Changing a nanobody against a putative DNA repair protein

Target, a putative DNA repair protein from a viral metagenome: MRIQKKEENVKIFWRDLVSGKFARMVGESSEGENLHSSADAYNMLKPITMGHPDIEKMYGIYLDRKNKIIGFSVLASGTLSASAVYPREVIKECLSKQAAAIILAHNHPSQDTTPSLEDQRLTRDLTMSLRLVGIDLLDHIIIGNGYFSFADDGRIKSFLADYDSIFTHWRQ

Starting nanobody binder, numbered sequentially rather than by an antibody scheme: QVQLVETGGGLVQPGGSLRLSCTASGFTFSKYWMTWYRQAPGKQRELVAVIGRTNSTTNYTDSVRGRFTISRDNTKNMVYLQMNSLKPEDTAVYYCNVLGKNSWGQGTQVTVSS

Predicted complex (target, then binder):
Amino acid sequence: MRIQKKEENVKIFWRDLVSGKFARMVGESSEGENLHSSADAYNMLKPITMGHPDIEKMYGIYLDRKNKIIGFSVLASGTLSASAVYPREVIKECLSKQAAAIILAHNHPSQDTTPSLEDQRLTRDLTMSLRLVGIDLLDHIIIGNGYFSFADDGRIKSFLADYDSIFTHWRQ
Amino acid sequence: QVQLVETGGGLVQPGGSLRLSCTASGFTFSKYWMTWYRQAPGKQRELVAVIGRTNSTTNYTDSVRGRFTISRDNTKNMVYLQMNSLKPEDTAVYYCNVLGKNSWGQGTQVTVSS
Repeated sequence: MRIQKKEENVKIFWRDLVSGKFARMVGESSEGENLHSSADAYNMLKPITMGHPDIEKMYGIYLDRKNKIIGFSVLASGTLSASAVYPREVIKECLSKQAAAIILAHNHPSQDTTPSLEDQRLTRDLTMSLRLVGIDLLDHIIIGNGYFSFADDGRIKSFLADYDSIFTHWRQ
Repeated sequence: QVQLVETGGGLVQPGGSLRLSCTASGFTFSKYWMTWYRQAPGKQRELVAVIGRTNSTTNYTDSVRGRFTISRDNTKNMVYLQMNSLKPEDTAVYYCNVLGKNSWGQGTQVTVSS
């Protein structure tokens, strides 16, 4: 339910303004930082979601070969954000930033951190396509009441095993 | 290089007030947005409040909105969290941090006893 009062419109304005500035400030502040765990990534990214509590957004964190953060971008916004993210666009962003690795993150306005089938398909597709061009998808983090990490749940490793199986067959 | 020291925690009765302070050093404080987080026993660290470069840009998690006020003094390199109308569920270790960085201090314990 939307409240049509002047105070609510001011809150919406600040939410939208702060959301863009949060992402820019996180990107600027995080350059050169190392991420040691999924919890570190979650805590770094959670403030961004305060700026858009009712909107799903997908973010990319770009890293160099030493796992230092070198960039940050918004990859998609709106309902079903995972279905709006195309591997070719992610690869283009990674190449333009000379990234060796990427971490994906997005929020669920529902606060439920369970990955959708589309989240899982996207993560698998990106893990494999990025690896083919020499870029690692380190994790996909879903932010809500807490977080879910594809890496912590062993899913990134599983997708890479699928990739390695394909390459082993080809070498024969 | 970023150093953050939280103080001002303590034991308080429900409905009481506390003011937390965070002393920052090792970086150009006025350029960065600052945050407060808290962590209750057995729970994940959660965001409480965020403040931009000035006191005019603030936001809060819903559970503390209207009760807590984040503020900063750029001449003293300090961030504050004024906590009013405290509830038992506010019991946690409180941490300040720089937005986008992973430089955590020791935190300060806040205990609201019923």

All structures and outcomes here are computed predictions, untested by experiment.

Candidate 1. Gly100Asn changes a binder CDR3 glycine that grazes target Val26, Ser29, Ser30, Glu33 and Met44. Placed in the starting design, it shifts predicted binding very unfavorably, so the start remains the current lead. No reliable binding arrangement emerges. Glycine has no side chain, and there may be no room for one here.

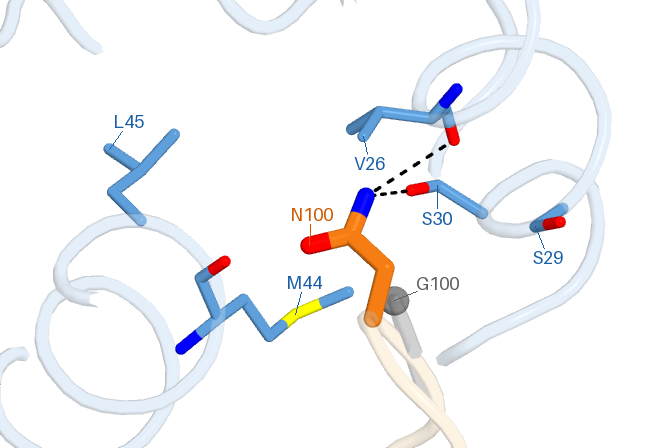
Gly100Asn, with the old residue in gray, the new in orange, and target Val26, Ser29, Ser30, Met44 and Leu45 in blue. Dashes in these pictures mark polar contacts in a single prediction; a bond that most other predictions lack is treated as absent in the text.

Candidate 2. Ser56Tyr replaces a CDR2 serine that has no lasting target contact. With it, the binder is expected to bind about as before, and the change is not kept. The tyrosine finds no steady partner either, which probably explains the indifference. Elsewhere, binder Asn102 gains a hydrogen bond to the backbone of target Asn34.

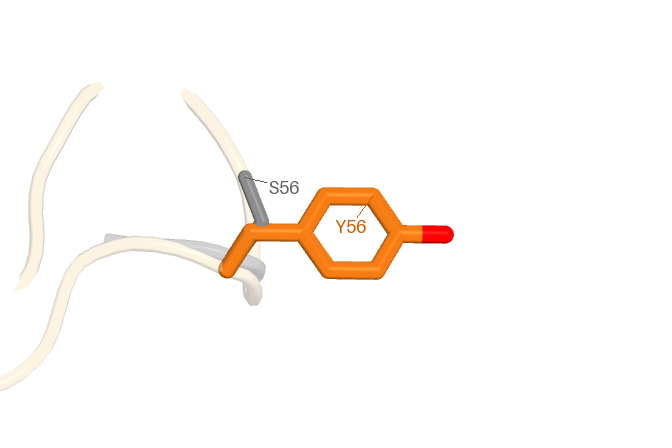
Ser56Tyr, with no target residue near enough to draw.

Candidate 3. Tyr32Ala+Asn59Arg+Gly100Thr alters the CDR3 glycine, a CDR1 tyrosine resting on target Ser29, and a CDR2 asparagine that touches target Met50 and hydrogen-bonds to its backbone. Applied to this binder, the set yields a much looser predicted binder and is dropped. Its position on the target is uncertain. Crowding at binder position 100 is plausible, but the three effects cannot be separated.

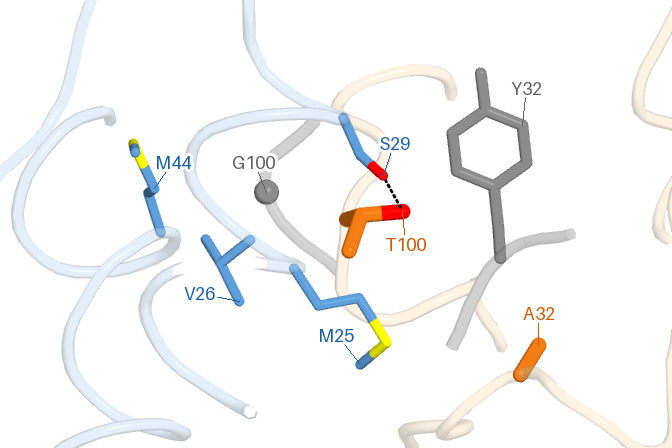
Gly100Thr and Tyr32Ala with target Met25, Val26, Ser29 and Met44.

Candidate 4. Thr35Phe+Arg53Tyr+Gly100Phe replaces the same glycine, a CDR1 threonine brushing target Pro47, and a CDR2 arginine lying against target Met25. Placed in the current lead, these changes shift modelled binding sharply for the worse and are discarded. The binder cannot be placed with confidence. Three new rings may overfill the interface, though none can be singled out.

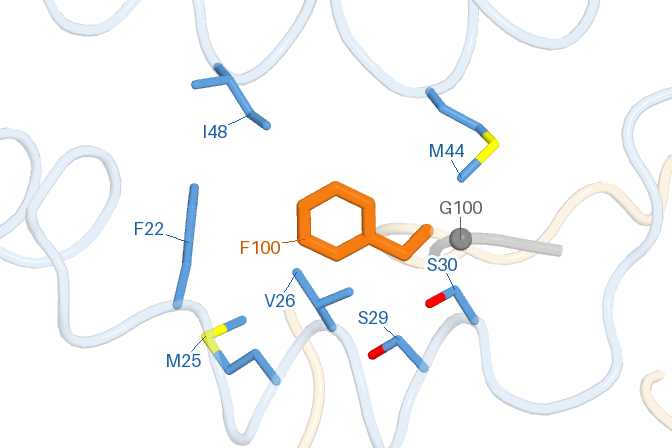
Gly100Phe among target Phe22, Met25, Val26, Met44 and Ile48.

Candidate 5. Gly100Ser puts a small polar side chain on the glycine beside target Val26 and Met44. With it, the binder is predicted to bind far less avidly, so glycine stays. Again there is no dependable bound structure. That even serine fails suggests either a very tight space or a backbone shape that only glycine adopts easily.

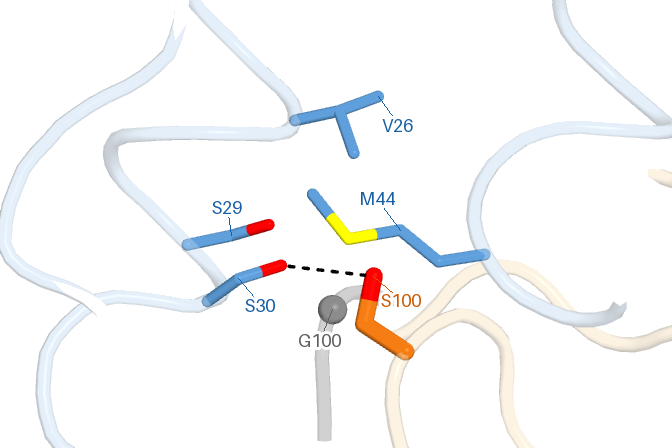
Gly100Ser with target Val26, Ser29, Ser30 and Met44.

Candidate 6. Ser56Asp puts a negative charge on the CDR2 position that lacks a steady partner. It yields a binder computed to be roughly equivalent to the current lead and is not carried forward. The aspartate touches and hydrogen-bonds to target Asn9. Such a bond may gain little because it replaces bonds to water.

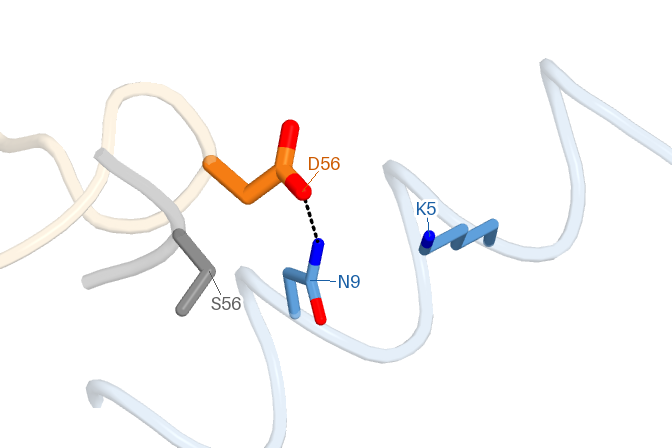
Ser56Asp with target Lys5 and Asn9.

Candidate 7. Lys101Ser removes a CDR3 lysine that lies against target Glu33, forms a salt bridge with it, and hydrogen-bonds to the backbone of target Ser29. In the current lead, it causes a large unfavorable shift in predicted binding and is rejected. The new contacts cannot be trusted, but serine, short and neutral, presumably lacks the reach and charge these interactions need.

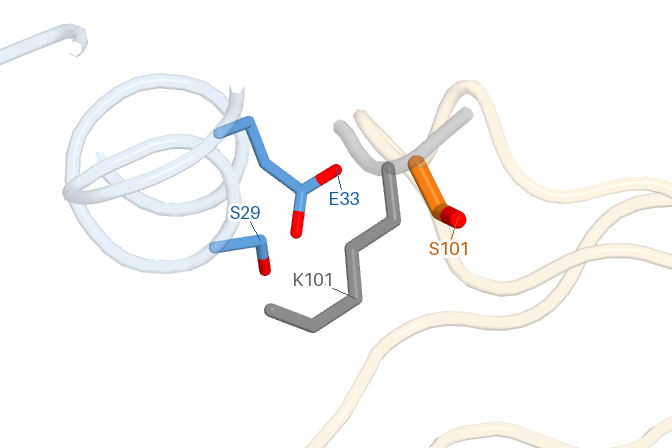
Lys101Ser laid onto the earlier design's pose, with target Ser29 and Glu33.

Candidate 8. Lys31Val changes a CDR1 lysine that only skims target Met25. With it, the binder is expected to bind less avidly, so lysine remains. No convincing complex is obtained, and so faint an original contact does not explain the loss.

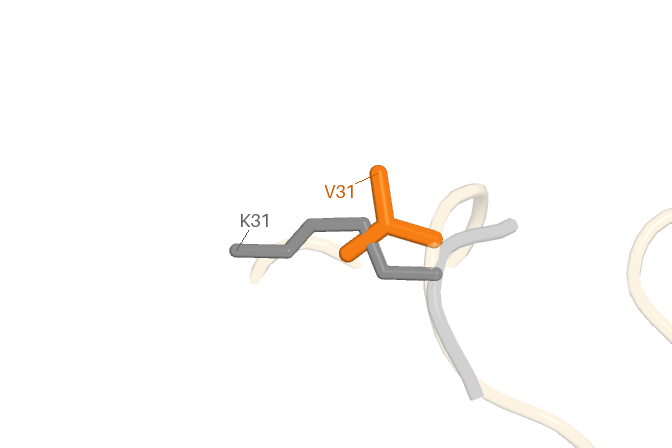
Lys31Val, with no target residue within drawing distance.

Candidate 9. Ser56Asp+Thr57Arg+Leu99Phe changes two CDR2 residues without steady contacts and a CDR3 leucine that sits against target Val26 and Pro47, its backbone hydrogen-bonded to target Ser29. The combination yields a looser binder in the prediction and is set aside. Its placement is unresolved. Since Ser56Asp alone is about neutral, suspicion falls on the other two changes.

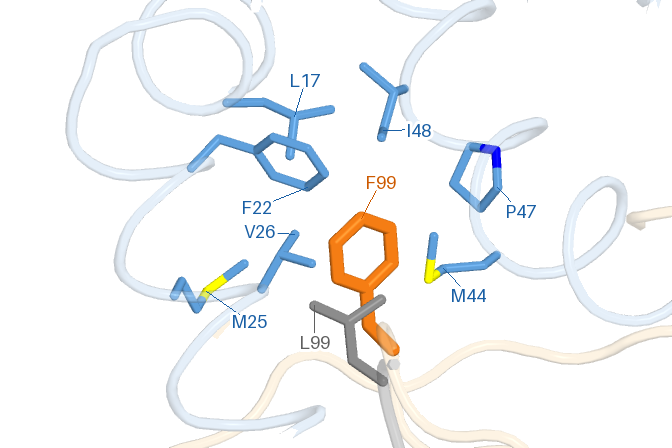
Leu99Phe with target Phe22, Met25, Val26, Pro47 and Ile48.

Candidate 10. Thr57Tyr replaces a CDR2 threonine with no persistent target contact. Placed in the current lead, it favorably shifts predicted binding, and this design takes over. The ring meets target Val18 and Phe22, probably covering nonpolar surface beyond threonine's reach. Binder Trp104 leaves target Asn43, and the Asn102 hydrogen bond seen in candidate 2, where it brings no evident benefit, reappears.

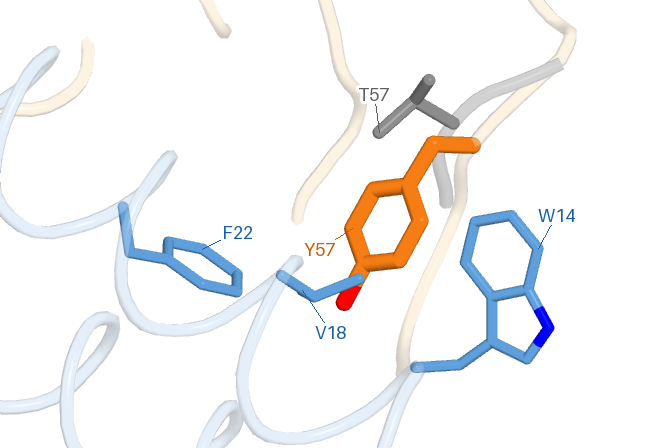
Thr57Tyr with target Trp14, Val18 and Phe22.

Candidate 11. Leu99Phe alone replaces the leucine, which now nestles among target Phe22, Met25, Val26 and Pro47 and retains its backbone bond to Ser29. With this change, the binder is modelled as binding less avidly, so leucine stays. Phenylalanine touches target Val26, Pro47 and Ile48 but loses Phe22, Met25 and the hydrogen bond. Contacts elsewhere shift too, suggesting that the rigid ring makes the binder sit differently.

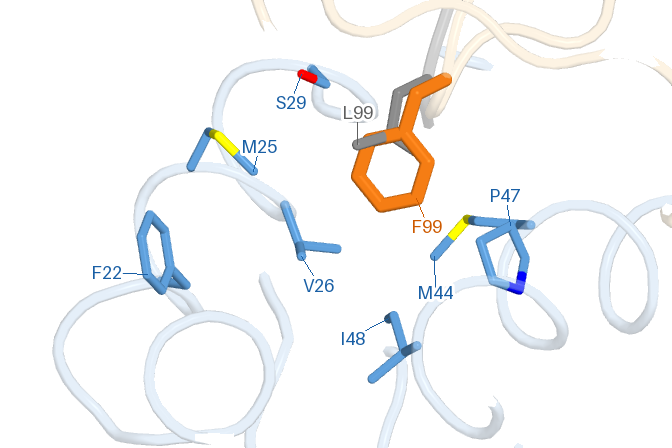
Leu99Phe among target Phe22, Met25, Val26, Ser29, Pro47 and Ile48.

Candidate 12. Tyr57Leu exchanges the ring lying on target Val18 and Phe22 for a shorter aliphatic side chain. Applied to this binder, it yields a far looser predicted binder, and tyrosine is retained. Leucine holds no steady contact, so reach or ring shape seems to matter beyond hydrophobicity. The contacts do not fully explain the size of the loss, since threonine also lacks them.

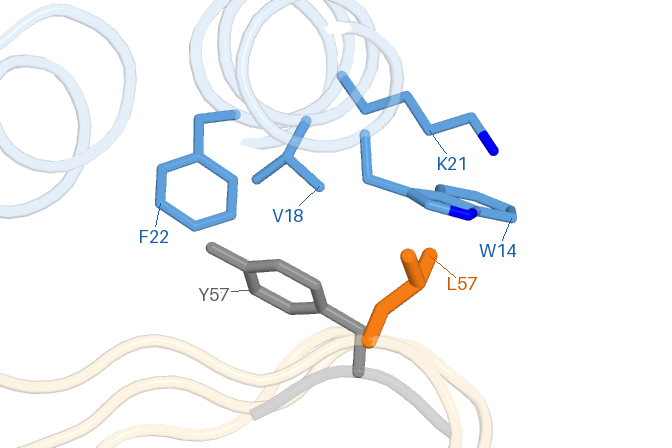
Tyr57Leu with target Trp14, Val18, Lys21 and Phe22.

Candidate 13. Trp33Phe shrinks a CDR1 ring that presses against target Lys21, Phe22 and Met25. It shifts computed binding very favorably and joins Thr57Tyr in the current lead. Phenylalanine keeps the same partners. The backbone of binder Arg45 gains a hydrogen bond to target Asn43 and binder Val50 reaches target Pro47, while binder Tyr32 leaves target Ser29. The smaller ring may let the surfaces settle together better.

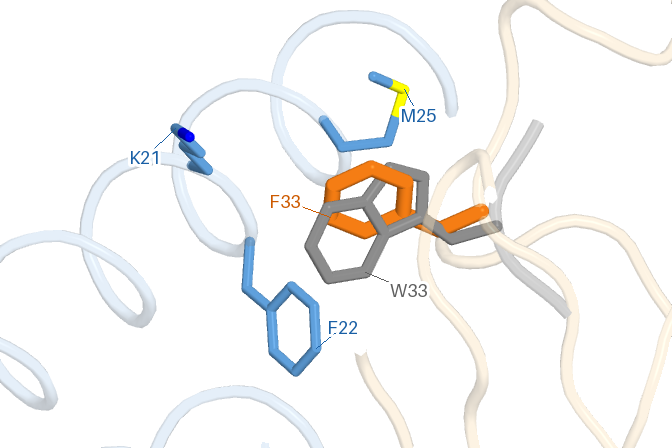
Trp33Phe with target Lys21, Phe22 and Met25.

Candidate 14. Asn102Tyr changes a CDR3 asparagine that touches target Asp40, hydrogen-bonds to it and to the Asn34 backbone, and bonds through its own backbone to target Glu33. With tyrosine, the binder is predicted to bind much less avidly, and the change is dropped. The ring contacts target Glu33, Asn34, Leu35, Asp40 and Met44, with hydrogen bonds to the Asn34 and Leu35 backbones. However, the bonds to Glu33 and Asp40 vanish, as does that of binder Arg45 to target Asn43, so the bulk may disturb the overall fit.

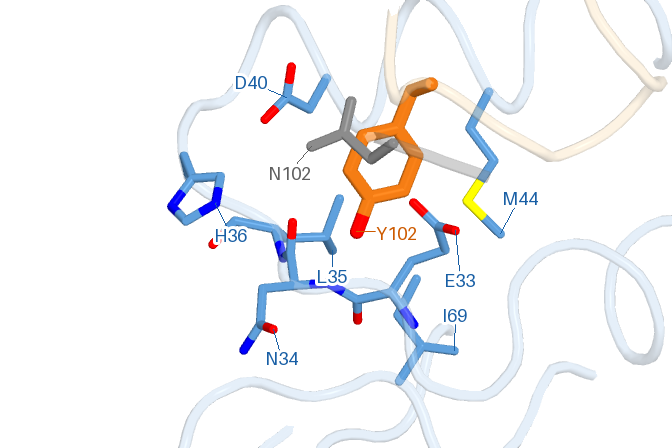
Asn102Tyr with target Glu33, Asn34, Leu35, Asp40 and Met44.

Candidate 15. Phe33Tyr+Leu99Ile+Asn102Leu changes the ring on target Lys21, Phe22 and Met25, the leucine among Phe22, Met25, Val26 and Pro47, and the asparagine bonded to Glu33, Asn34 and Asp40. Together they yield a tighter predicted binder, which becomes the current lead. Binder Tyr33 hydrogen-bonds to target Asp16 and touches Phe13, Phe22 and Met25. Binder Ile99 meets target Phe22, Met25, Pro47 and Ile48, and Leu102 meets target Glu33, Leu35, Asp40 and Met44, both keeping their own backbone hydrogen bonds. Binder Tyr32 gains a bond to target Glu28, while binder Tyr57 leaves target Val18 and Phe22. New polar bonds and snug nonpolar packing may both contribute, but no single change can take the credit.

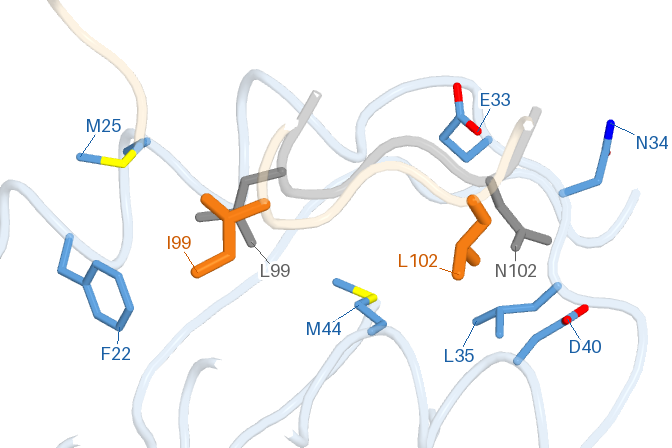
Leu99Ile and Asn102Leu with target Phe22, Met25, Glu33, Leu35, Asp40 and Met44.

The best design overall carries Trp33Tyr+Thr57Tyr+Leu99Ile+Asn102Leu and is predicted to bind far better than the start, through a confidently modelled interface: QVQLVETGGGLVQPGGSLRLSCTASGFTFSKYYMTWYRQAPGKQRELVAVIGRTNSYTNYTDSVRGRFTISRDNTKNMVYLQMNSLKPEDTAVYYCNVIGKLSWGQGTQVTVSS

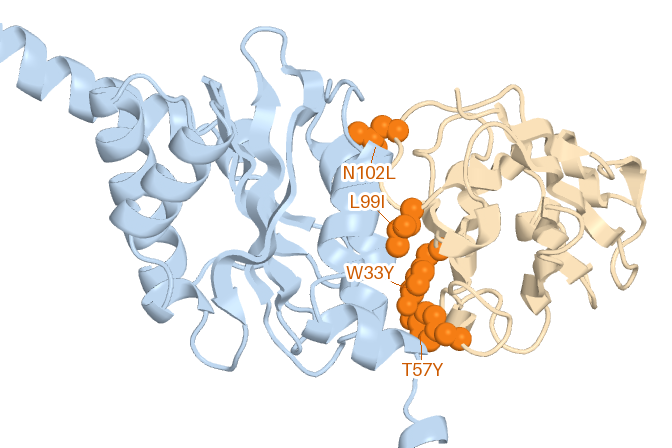
The final complex, with the target pale blue, the binder pale orange and side chains that differ from the start as orange spheres.

Against this target, the predictions favor a binder that covers the nonpolar helical surface around Phe22, Met25 and Pro47 without overfilling it. Binder position 33 does better with a single aromatic ring than with tryptophan, and position 99 suits leucine or isoleucine. Position 57 favors tyrosine, which in the final design rests on target Phe13.

Near target Ser29 and Glu33, the predictions favor binder Gly100, the salt bridge from Lys101, and a medium-sized residue at 102, either asparagine or, in the final combination, leucine. Binder Tyr37, Arg45, Leu47 and Asn59 hold the target stretch from Asn43 to Met50, though none is varied alone.

The predictions argue against adding a side chain at binder position 100, placing rings at 99 or 102, shortening Tyr57 or Lys101, and putting valine at 31, while the changes at 56 make little difference. Added contacts appear to help only when the surrounding fit and backbone hydrogen bonds survive.